The target is UPF0738 protein SAOUHSC_00941: MRLYINEIKIKDDILYCYTEDSIKGLSEVGQMLVDSDNYAFAYTLDDGKAYAYLIFVQETWTMLHENMTKKIIINDELELTEFHQELTYILDNIKGNNNYGKEFVATVEETFDIE

The starting binder is a nanobody: QVQLQESGGGLVQAGGSLRLSCAASGRTSVILFNGWYRQAPGKEREFVATIDVIGSTYYADSVKGRFTISRDNAKNTVYLQMNSLKPEDTAVYYCAAAEKLTGPGPYSPGGYAYWGQGTQVTVSS

Predicted structure:
């Protein structure tokens, strides 16, 4: 199940992210996945039975870059405690790595100011 | 725990094809990543391909366009279809799986917790 982030707000040094889907009963798994074909990152959740994915599409990336160290809360109810670590991890894996596709890599490097 | 078993290796002429299988058993529902690695004599184990739970696939440059990784979730089996084989593809092929990647990421053997025993692929000219 894919849950798209469609709104991001900053308040009191916290990054508030919203999806229109209910996240009730979901808890974090914490692994972030790269969806290079769709220019998105997926943060893994589950309900104890199956995985769900919070989808951070390319349009959200500038806000993520500018606020990477802030606490992140989804729908005012779920903190993603591994978000910063996982985003940093996947950016390090993408850097200079054309296995992800040259155009995708260039886009990520430009957006996140990666040398 | 997760157990992995490769099959489908063998001897093939250059230009030929093989399909490797990796059957998973145990707590397979926790696996987020599957990968294939290979090791030729005197060389380090090298990345071949990876597939994640959302279906994203990644390949080493040396195999792009010739090899295809796929997964059959109903059978808990990951495949590596190897076409247009070359003598330099000769190696022991290992399947790998991870519940969560930490450390060097999906392109390094150090990122995977579960490994099969390996299957020999030999490509003759």
């Amino acid at each position: 199940m894919r849950l798209y982030i469609n709104e991001i707000k900053i308040k009191d040094d916290i990054l508030y992210c919203y999806t229109e889907d209910s996240i009730k009963g979901l808890s974090e798994v914490g692994q972030m996945l790269v969806d290079s074909d769709n220019y998105a990152f997926a943060y893994t959740l589950d309900d104890g039975k199956a995985y769900a994915y919070l989808i951070f599409v390319q349009e959200t990336w500038t806000m993520l870059h500018e606020n990477m160290t802030k606490k992140i809360i989804i729908n005012d109810e779920l903190e993603l405690t591994e978000f910063h670590q996982e985003l940093t991890y996947i950016l390090d894996n993408i850097k200079g790595n054309n296995n992800y596709g040259k155009e995708f890599v260039a886009t990520v490097e430009e957006t996140f100011d990666i040398e | 725990q997760v157990q992995l078993q490769e099959s489908g290796g063998g001897l093939v002429q250059a230009g030929g094809s093989l399909r490797l299988s990796c059957a998973a058993s145990g707590r397979t529902s926790v696996i987020l990543f599957n990968g294939w690695y290979r090791q030729a004599p005197g060389k380090e184990r090298e990345f071949v391909a990876t597939i994640d739970v959302i279906g994203s696939t990644y390949y080493a440059d040396s195999v792009k366009g010739r090899f295809t990784i796929s997964r059959d979730n109903a059978k808990n089996t990951v495949y590596l279809q190897m076409n247009s084989l070359k003598p330099e593809d000769t190696a022991v092929y290992y399947c790998a799986a991870a519940e969560k990647l930490t450390g060097p990421g999906p392109y390094s053997p150090g990122g995977y917790a579960y490994w099969g025993q390996g299957t020999q692929v030999t490509v003759s000219s």

The site spans target strands bearing Gln31, Leu33, Val34, Tyr51 and Tyr53, and helices bearing Tyr89 and Tyr100. The binder's CDR1 and CDR2 loops lie mainly against the strands, while CDR3 reaches the helices. Numbering is sequential along each chain and follows no antibody scheme. All structures and outcomes are computed predictions, unconfirmed by experiment.

## Design 1: Thr102

In CDR3, threonine 102, which grazes target Tyr89, changes to tyrosine. The design scores level with the start, which remains the running best. The larger ring also only grazes Tyr89, and binder Leu101 loses its packing there, so the added bulk appears to buy nothing.

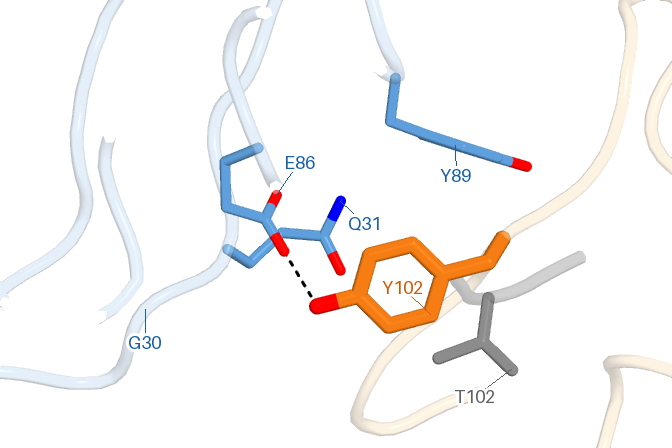
Threonine 102 to tyrosine near target Gln31 and Tyr89, with the old side chain gray, the new one orange and target residues blue. These views use one predicted model apiece and draw its polar contacts as dashes; the description keeps to bonds found in a majority of the models.

## Design 2: Ser29

Serine 29 in CDR1, in light contact with target Tyr51, becomes phenylalanine. Predicted affinity is essentially unchanged, and serine stays. Phe29 rests on target Lys49 and Ala50 and makes a backbone hydrogen bond to Tyr51, but these added contacts bring no evident gain.

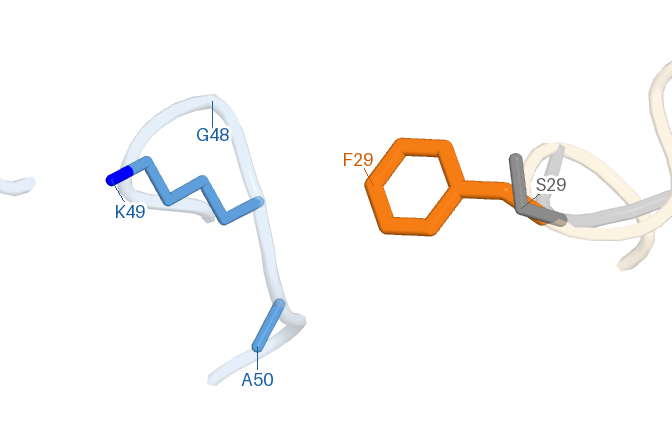
Serine 29 to phenylalanine, with target Lys49 and Ala50.

## Design 3: Ile54

Isoleucine 54 in CDR2, packed against target Leu33, Asp35 and Tyr53, changes to valine. The design scores far below the running best and is set aside. No reliable bound structure emerges. Removing a methylene group may loosen the nonpolar packing, at least in this sequence.

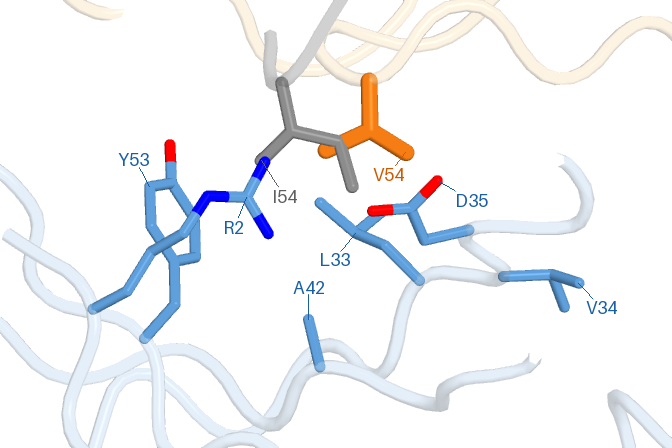
Isoleucine 54 to valine, with target Leu33, Asp35 and Tyr53.

## Design 4: Lys100, Leu101 and Thr102

Three CDR3 residues change: lysine 100 to asparagine, leucine 101 to asparagine and threonine 102 to tryptophan. Lys100 forms a salt bridge with target Glu82. Leu101 bonds through its backbone to target Gln31 and leans on Tyr89, which binder Thr102 grazes.

The set is predicted to impair binding greatly and is dropped. The binder's placement is uncertain. Lost charge, lost nonpolar surface or added bulk could each contribute.

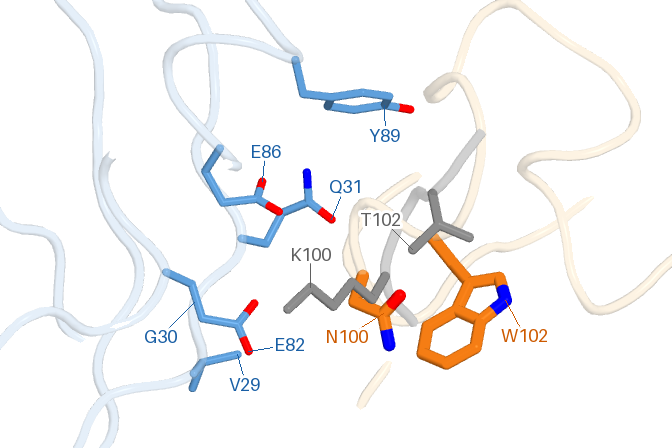
Threonine 102 to tryptophan and lysine 100 to asparagine, overlaid on the earlier pose near target Glu82 and Tyr89.

## Design 5: Ser29, Lys100 and Leu101

The changes are serine 29 to tyrosine, lysine 100 to tyrosine and leucine 101 to glutamine. The old side chains meet target Tyr51 (lightly), Glu82 and Tyr89, respectively. Predicted affinity is lower, and none is kept. No dependable complex is modelled. As in design 4, both the lysine and the leucine are gone, suggesting a shared cause.

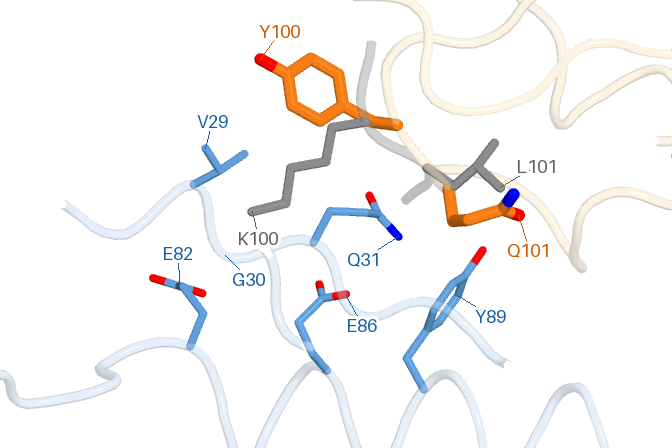
Leucine 101 to glutamine and lysine 100 to tyrosine, with target Gln31, Glu82 and Tyr89.

## Design 6: Leu101

Leucine 101, in contact with target Gln31 and Tyr89, changes alone to lysine. This scores below the running best, so leucine stays. The new contacts cannot be assigned, but a charged side chain plausibly suits the aromatic face of Tyr89 less well than a hydrocarbon does.

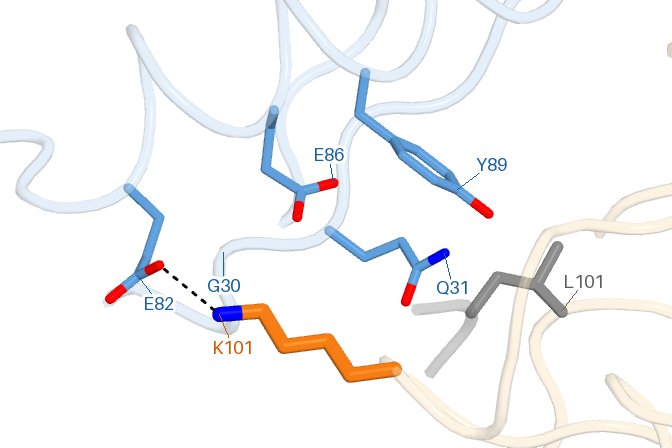
Leucine 101 to lysine, with target Gln31 and Tyr89.

## Design 7: Val30

Valine 30 in CDR1, whose backbone hydrogen-bonds to target Tyr51, becomes arginine. The change is predicted to improve binding, and this design becomes the running best. Arg30 keeps the backbone bond and adds a salt bridge to target Asp46. Its long, cationic side chain probably helps by reaching a charge that valine cannot use.

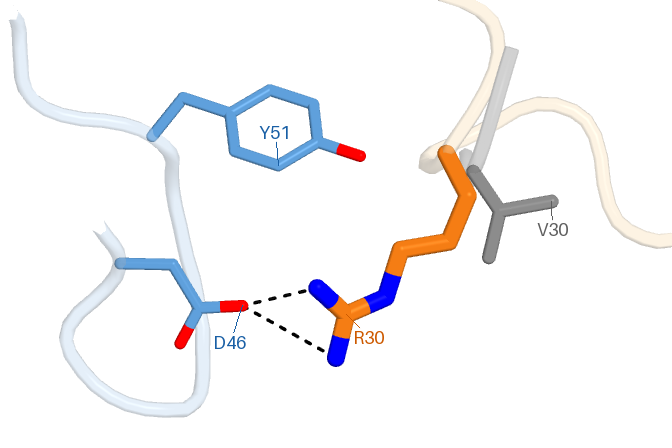
Valine 30 to arginine, with target Asp46 and Tyr51.

## Design 8: Asp52, Ile54 and Tyr107

With Arg30 in place, the changes are aspartate 52 to asparagine, isoleucine 54 to valine and tyrosine 107 to phenylalanine. In CDR2, Asp52 skims target Leu33 and Val34, while Ile54 covers target Leu33, Asp35 and Tyr53. In CDR3, Tyr107 lies against target Asn97, Asn99 and Tyr100.

Predicted affinity is higher, and all three changes carry forward. Asn52 hydrogen-bonds to the backbone of target Val34. Val54 leaves target Asp35 but gains a backbone bond to target Arg2, and Phe107 preserves the ring's packing. Binder Tyr58 and Thr102 add hydrogen bonds to target Ser36 and Tyr89, respectively.

A neutral amide may suit the target backbone better than a carboxylate, though no single change can be credited. Valine 54 scores poorly alone, so its effect seems to depend on context.

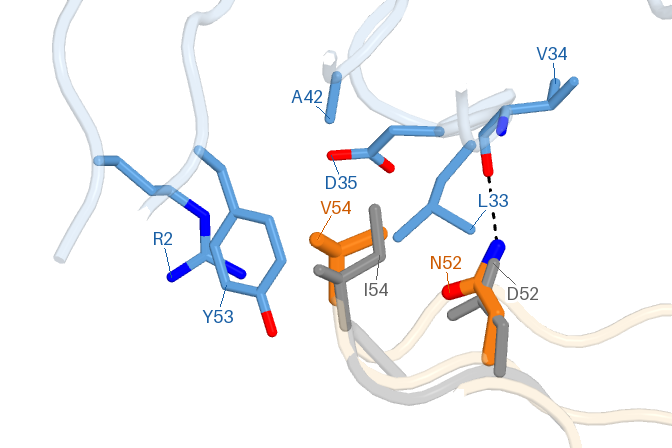
Isoleucine 54 to valine and aspartate 52 to asparagine, with target Arg2, Leu33 and Val34.

## Design 9: Val53, Pro106 and Phe107

This design changes valine 53 to arginine, proline 106 to tryptophan and phenylalanine 107 to leucine. Val53 in CDR2 sits on target Tyr53, Pro106 brushes target Asn93 and Tyr100, and Phe107 covers target Asn97, Asn99 and Tyr100.

It scores far below the running best and is discarded. With no trustworthy pose, disrupted packing on both strands and helices is only a possible explanation.

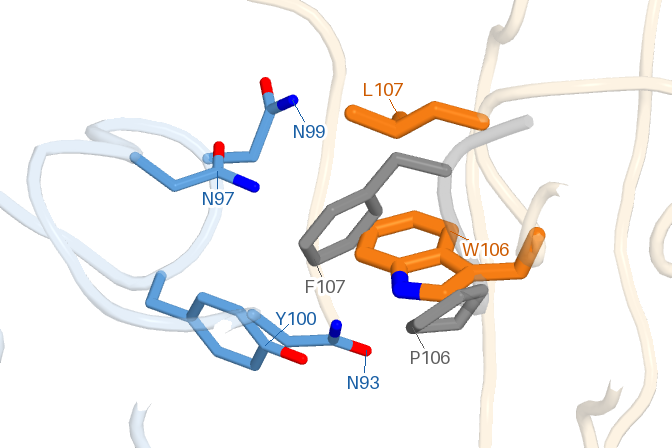
Phenylalanine 107 to leucine and proline 106 to tryptophan, overlaid on the earlier pose near target Asn93 and Tyr100.

## Design 10: Tyr58, Gly105 and Phe107

Tyrosine 58 changes to leucine, glycine 105 to asparagine and phenylalanine 107 to histidine. Tyr58 in CDR2 hydrogen-bonds to the target backbone at Val34 and Ser36 and presses against Ser36 and Tyr100. The Gly105 backbone bonds to target Tyr89, and Phe107 packs as before.

Predicted affinity is much lower, and the running best stands. Leu58 contacts target Asn99 and Tyr100 without the hydrogen bonds, Asn105 loses the bond to target Tyr89, and His107 scarcely reaches target Asn97. Any of these losses could matter.

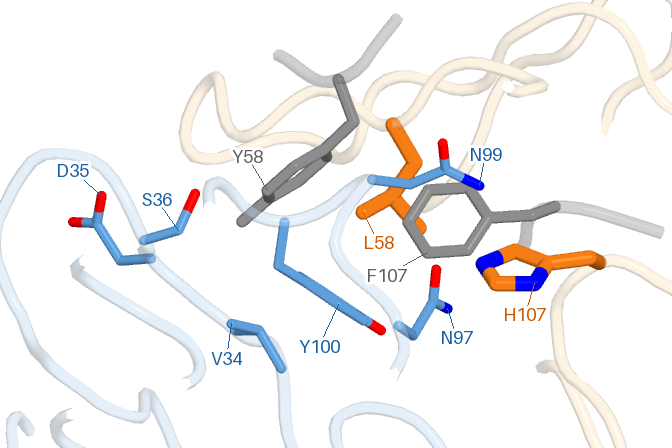
Tyrosine 58 to leucine and phenylalanine 107 to histidine, with target Val34, Asn97 and Tyr100.

## Design 11: Tyr58

Tyrosine 58, which links target Val34, Ser36 and Tyr100, changes alone to isoleucine. This is predicted to impair binding severely, so tyrosine stays. Ile58 lies against target Asn99 and Tyr100, but its side chain cannot hydrogen-bond. New contacts from binder Ser56 to target Asp35 and Ser36 apparently fail to compensate.

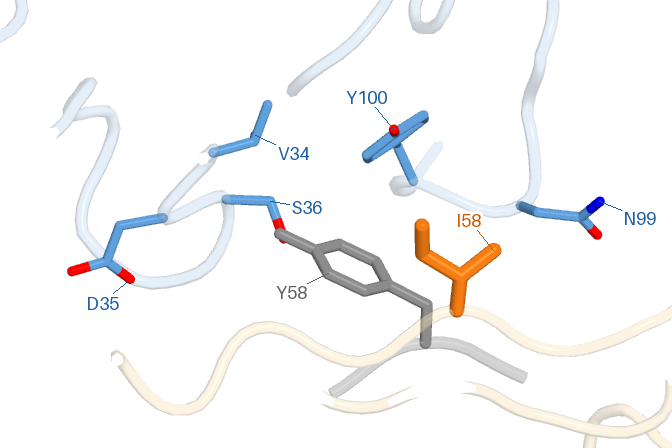
Tyrosine 58 to isoleucine, with target Val34, Ser36 and Tyr100.

## Design 12: Pro106

Proline 106 in CDR3, just touching target Asn93 and Tyr100, becomes tyrosine. The design scores below the running best and is not kept. Tyr106 hydrogen-bonds to the backbone of target Val34, but binder Val54, Tyr58 and Thr102 each lose a contact. Accommodating the ring may displace other parts of the interface.

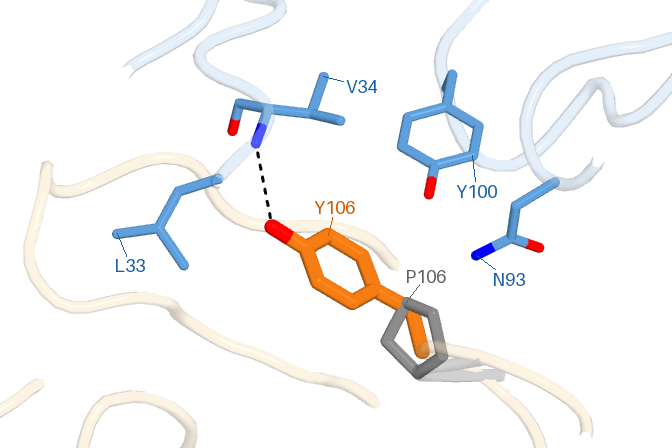
Proline 106 to tyrosine, with target Val34, Asn93 and Tyr100.

## Design 13: Pro106 again

The same lightly engaged proline 106 changes to lysine. Predicted affinity is far lower, and proline remains. Lys106 packs against target Asn93 and makes a backbone bond to it, so the contacts do not explain the drop. Both replacements may sacrifice a loop shape that proline's rigid ring supports.

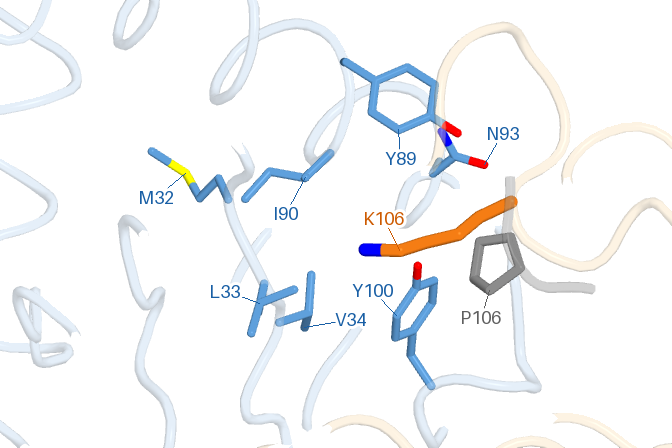
Proline 106 to lysine, with target Tyr89, Asn93 and Tyr100.

## Design 14: Val54

Valine 54, resting on target Leu33 and Tyr53 with a backbone bond to Arg2, changes to leucine. The design scores above the running best and replaces it. Leu54 retains those contacts and also reaches target Ala42, although binder Thr102 loses its bond to target Tyr89. The longer side chain likely fills this nonpolar patch more completely.

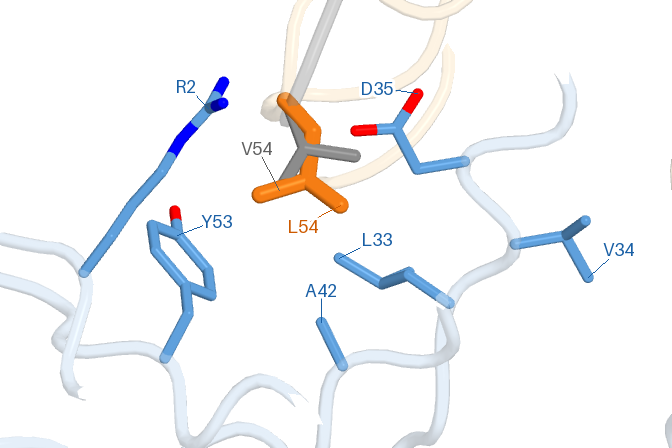
Valine 54 to leucine, with target Leu33, Ala42 and Tyr53.

## Design 15: Tyr58 again

Tyrosine 58, bonded to target Val34 and Ser36 and packed against Tyr100, becomes valine. The change is predicted to impair binding and is dropped. Val58 touches target Asn99 and Tyr100, and binder Leu54 loses target Ala42. As with leucine and isoleucine here, the missing hydrogen bonds are a likely cost, even though binder Ser56 now bonds to target Ser36.

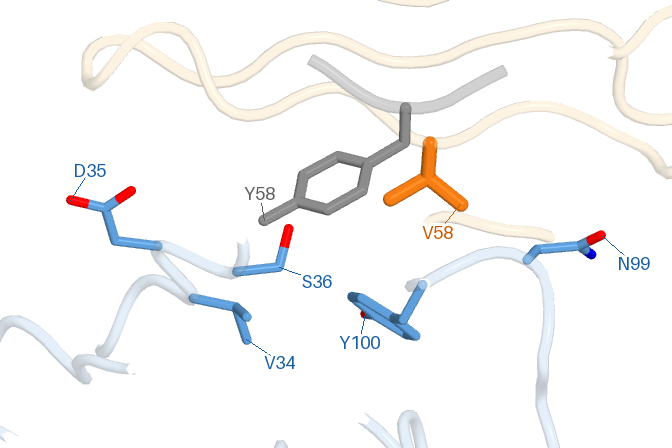
Tyrosine 58 to valine, with target Val34, Ser36 and Tyr100.

## Design 16: Leu54

Leucine 54, set among target Leu33, Ala42 and Tyr53, changes to lysine. Predicted affinity is much lower, so leucine stays. The binder cannot be placed reliably. Putting a charge into this nonpolar patch probably costs favorable interactions with water.

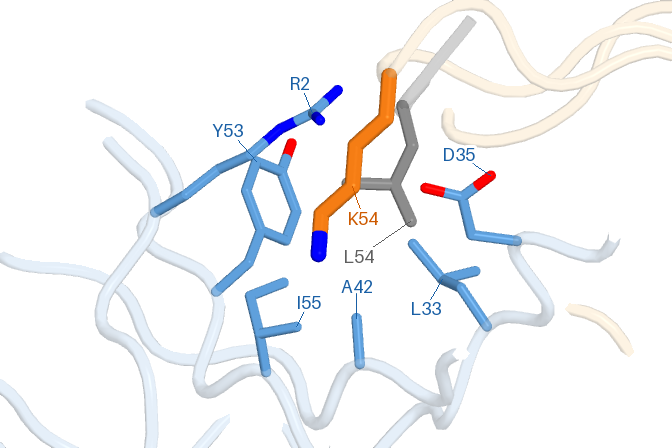
Leucine 54 to lysine, overlaid on the earlier pose near target Leu33, Ala42 and Tyr53.

## What the target favors

The best overall is design 14: QVQLQESGGGLVQAGGSLRLSCAASGRTSRILFNGWYRQAPGKEREFVATINVLGSTYYADSVKGRFTISRDNAKNTVYLQMNSLKPEDTAVYYCAAAEKLTGPGPFSPGGYAYWGQGTQVTVSS

It carries Arg30, Asn52, Leu54 and Phe107, scores far above the start and has a confidently predicted interface.

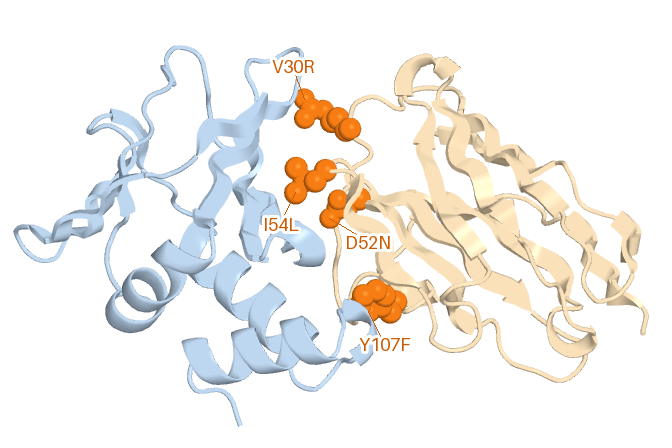
The final complex, with the target pale blue, the binder pale orange and side chains that differ from the start as orange spheres.

Along the strands, the predictions favor nonpolar packing from binder Leu32, Phe33, Val53 and Leu54, with leucine preferred to valine at 54. They also favor hydrogen bonds to the backbone of target Val34, supplied by binder Asn52, Ser56 and Tyr58. Arginine is preferred to valine at binder position 30, although its salt bridge is absent from the final model.

Against the helices, the favored CDR3 has Lys100, now paired with target Glu86, a nonpolar Leu101, a rigid Pro106 and a phenyl ring at 107. Its backbone bonds to target Tyr89 and Asn93. Binder positions 52, 53, 100, 105 and 107 change only in combination, so their individual needs are less certain.

The predictions argue against lysine at binder positions 54, 101 and 106, tyrosine at 106, and aliphatic replacements for Tyr58. Added aromatic bulk at 29 or 102 offers no predicted benefit.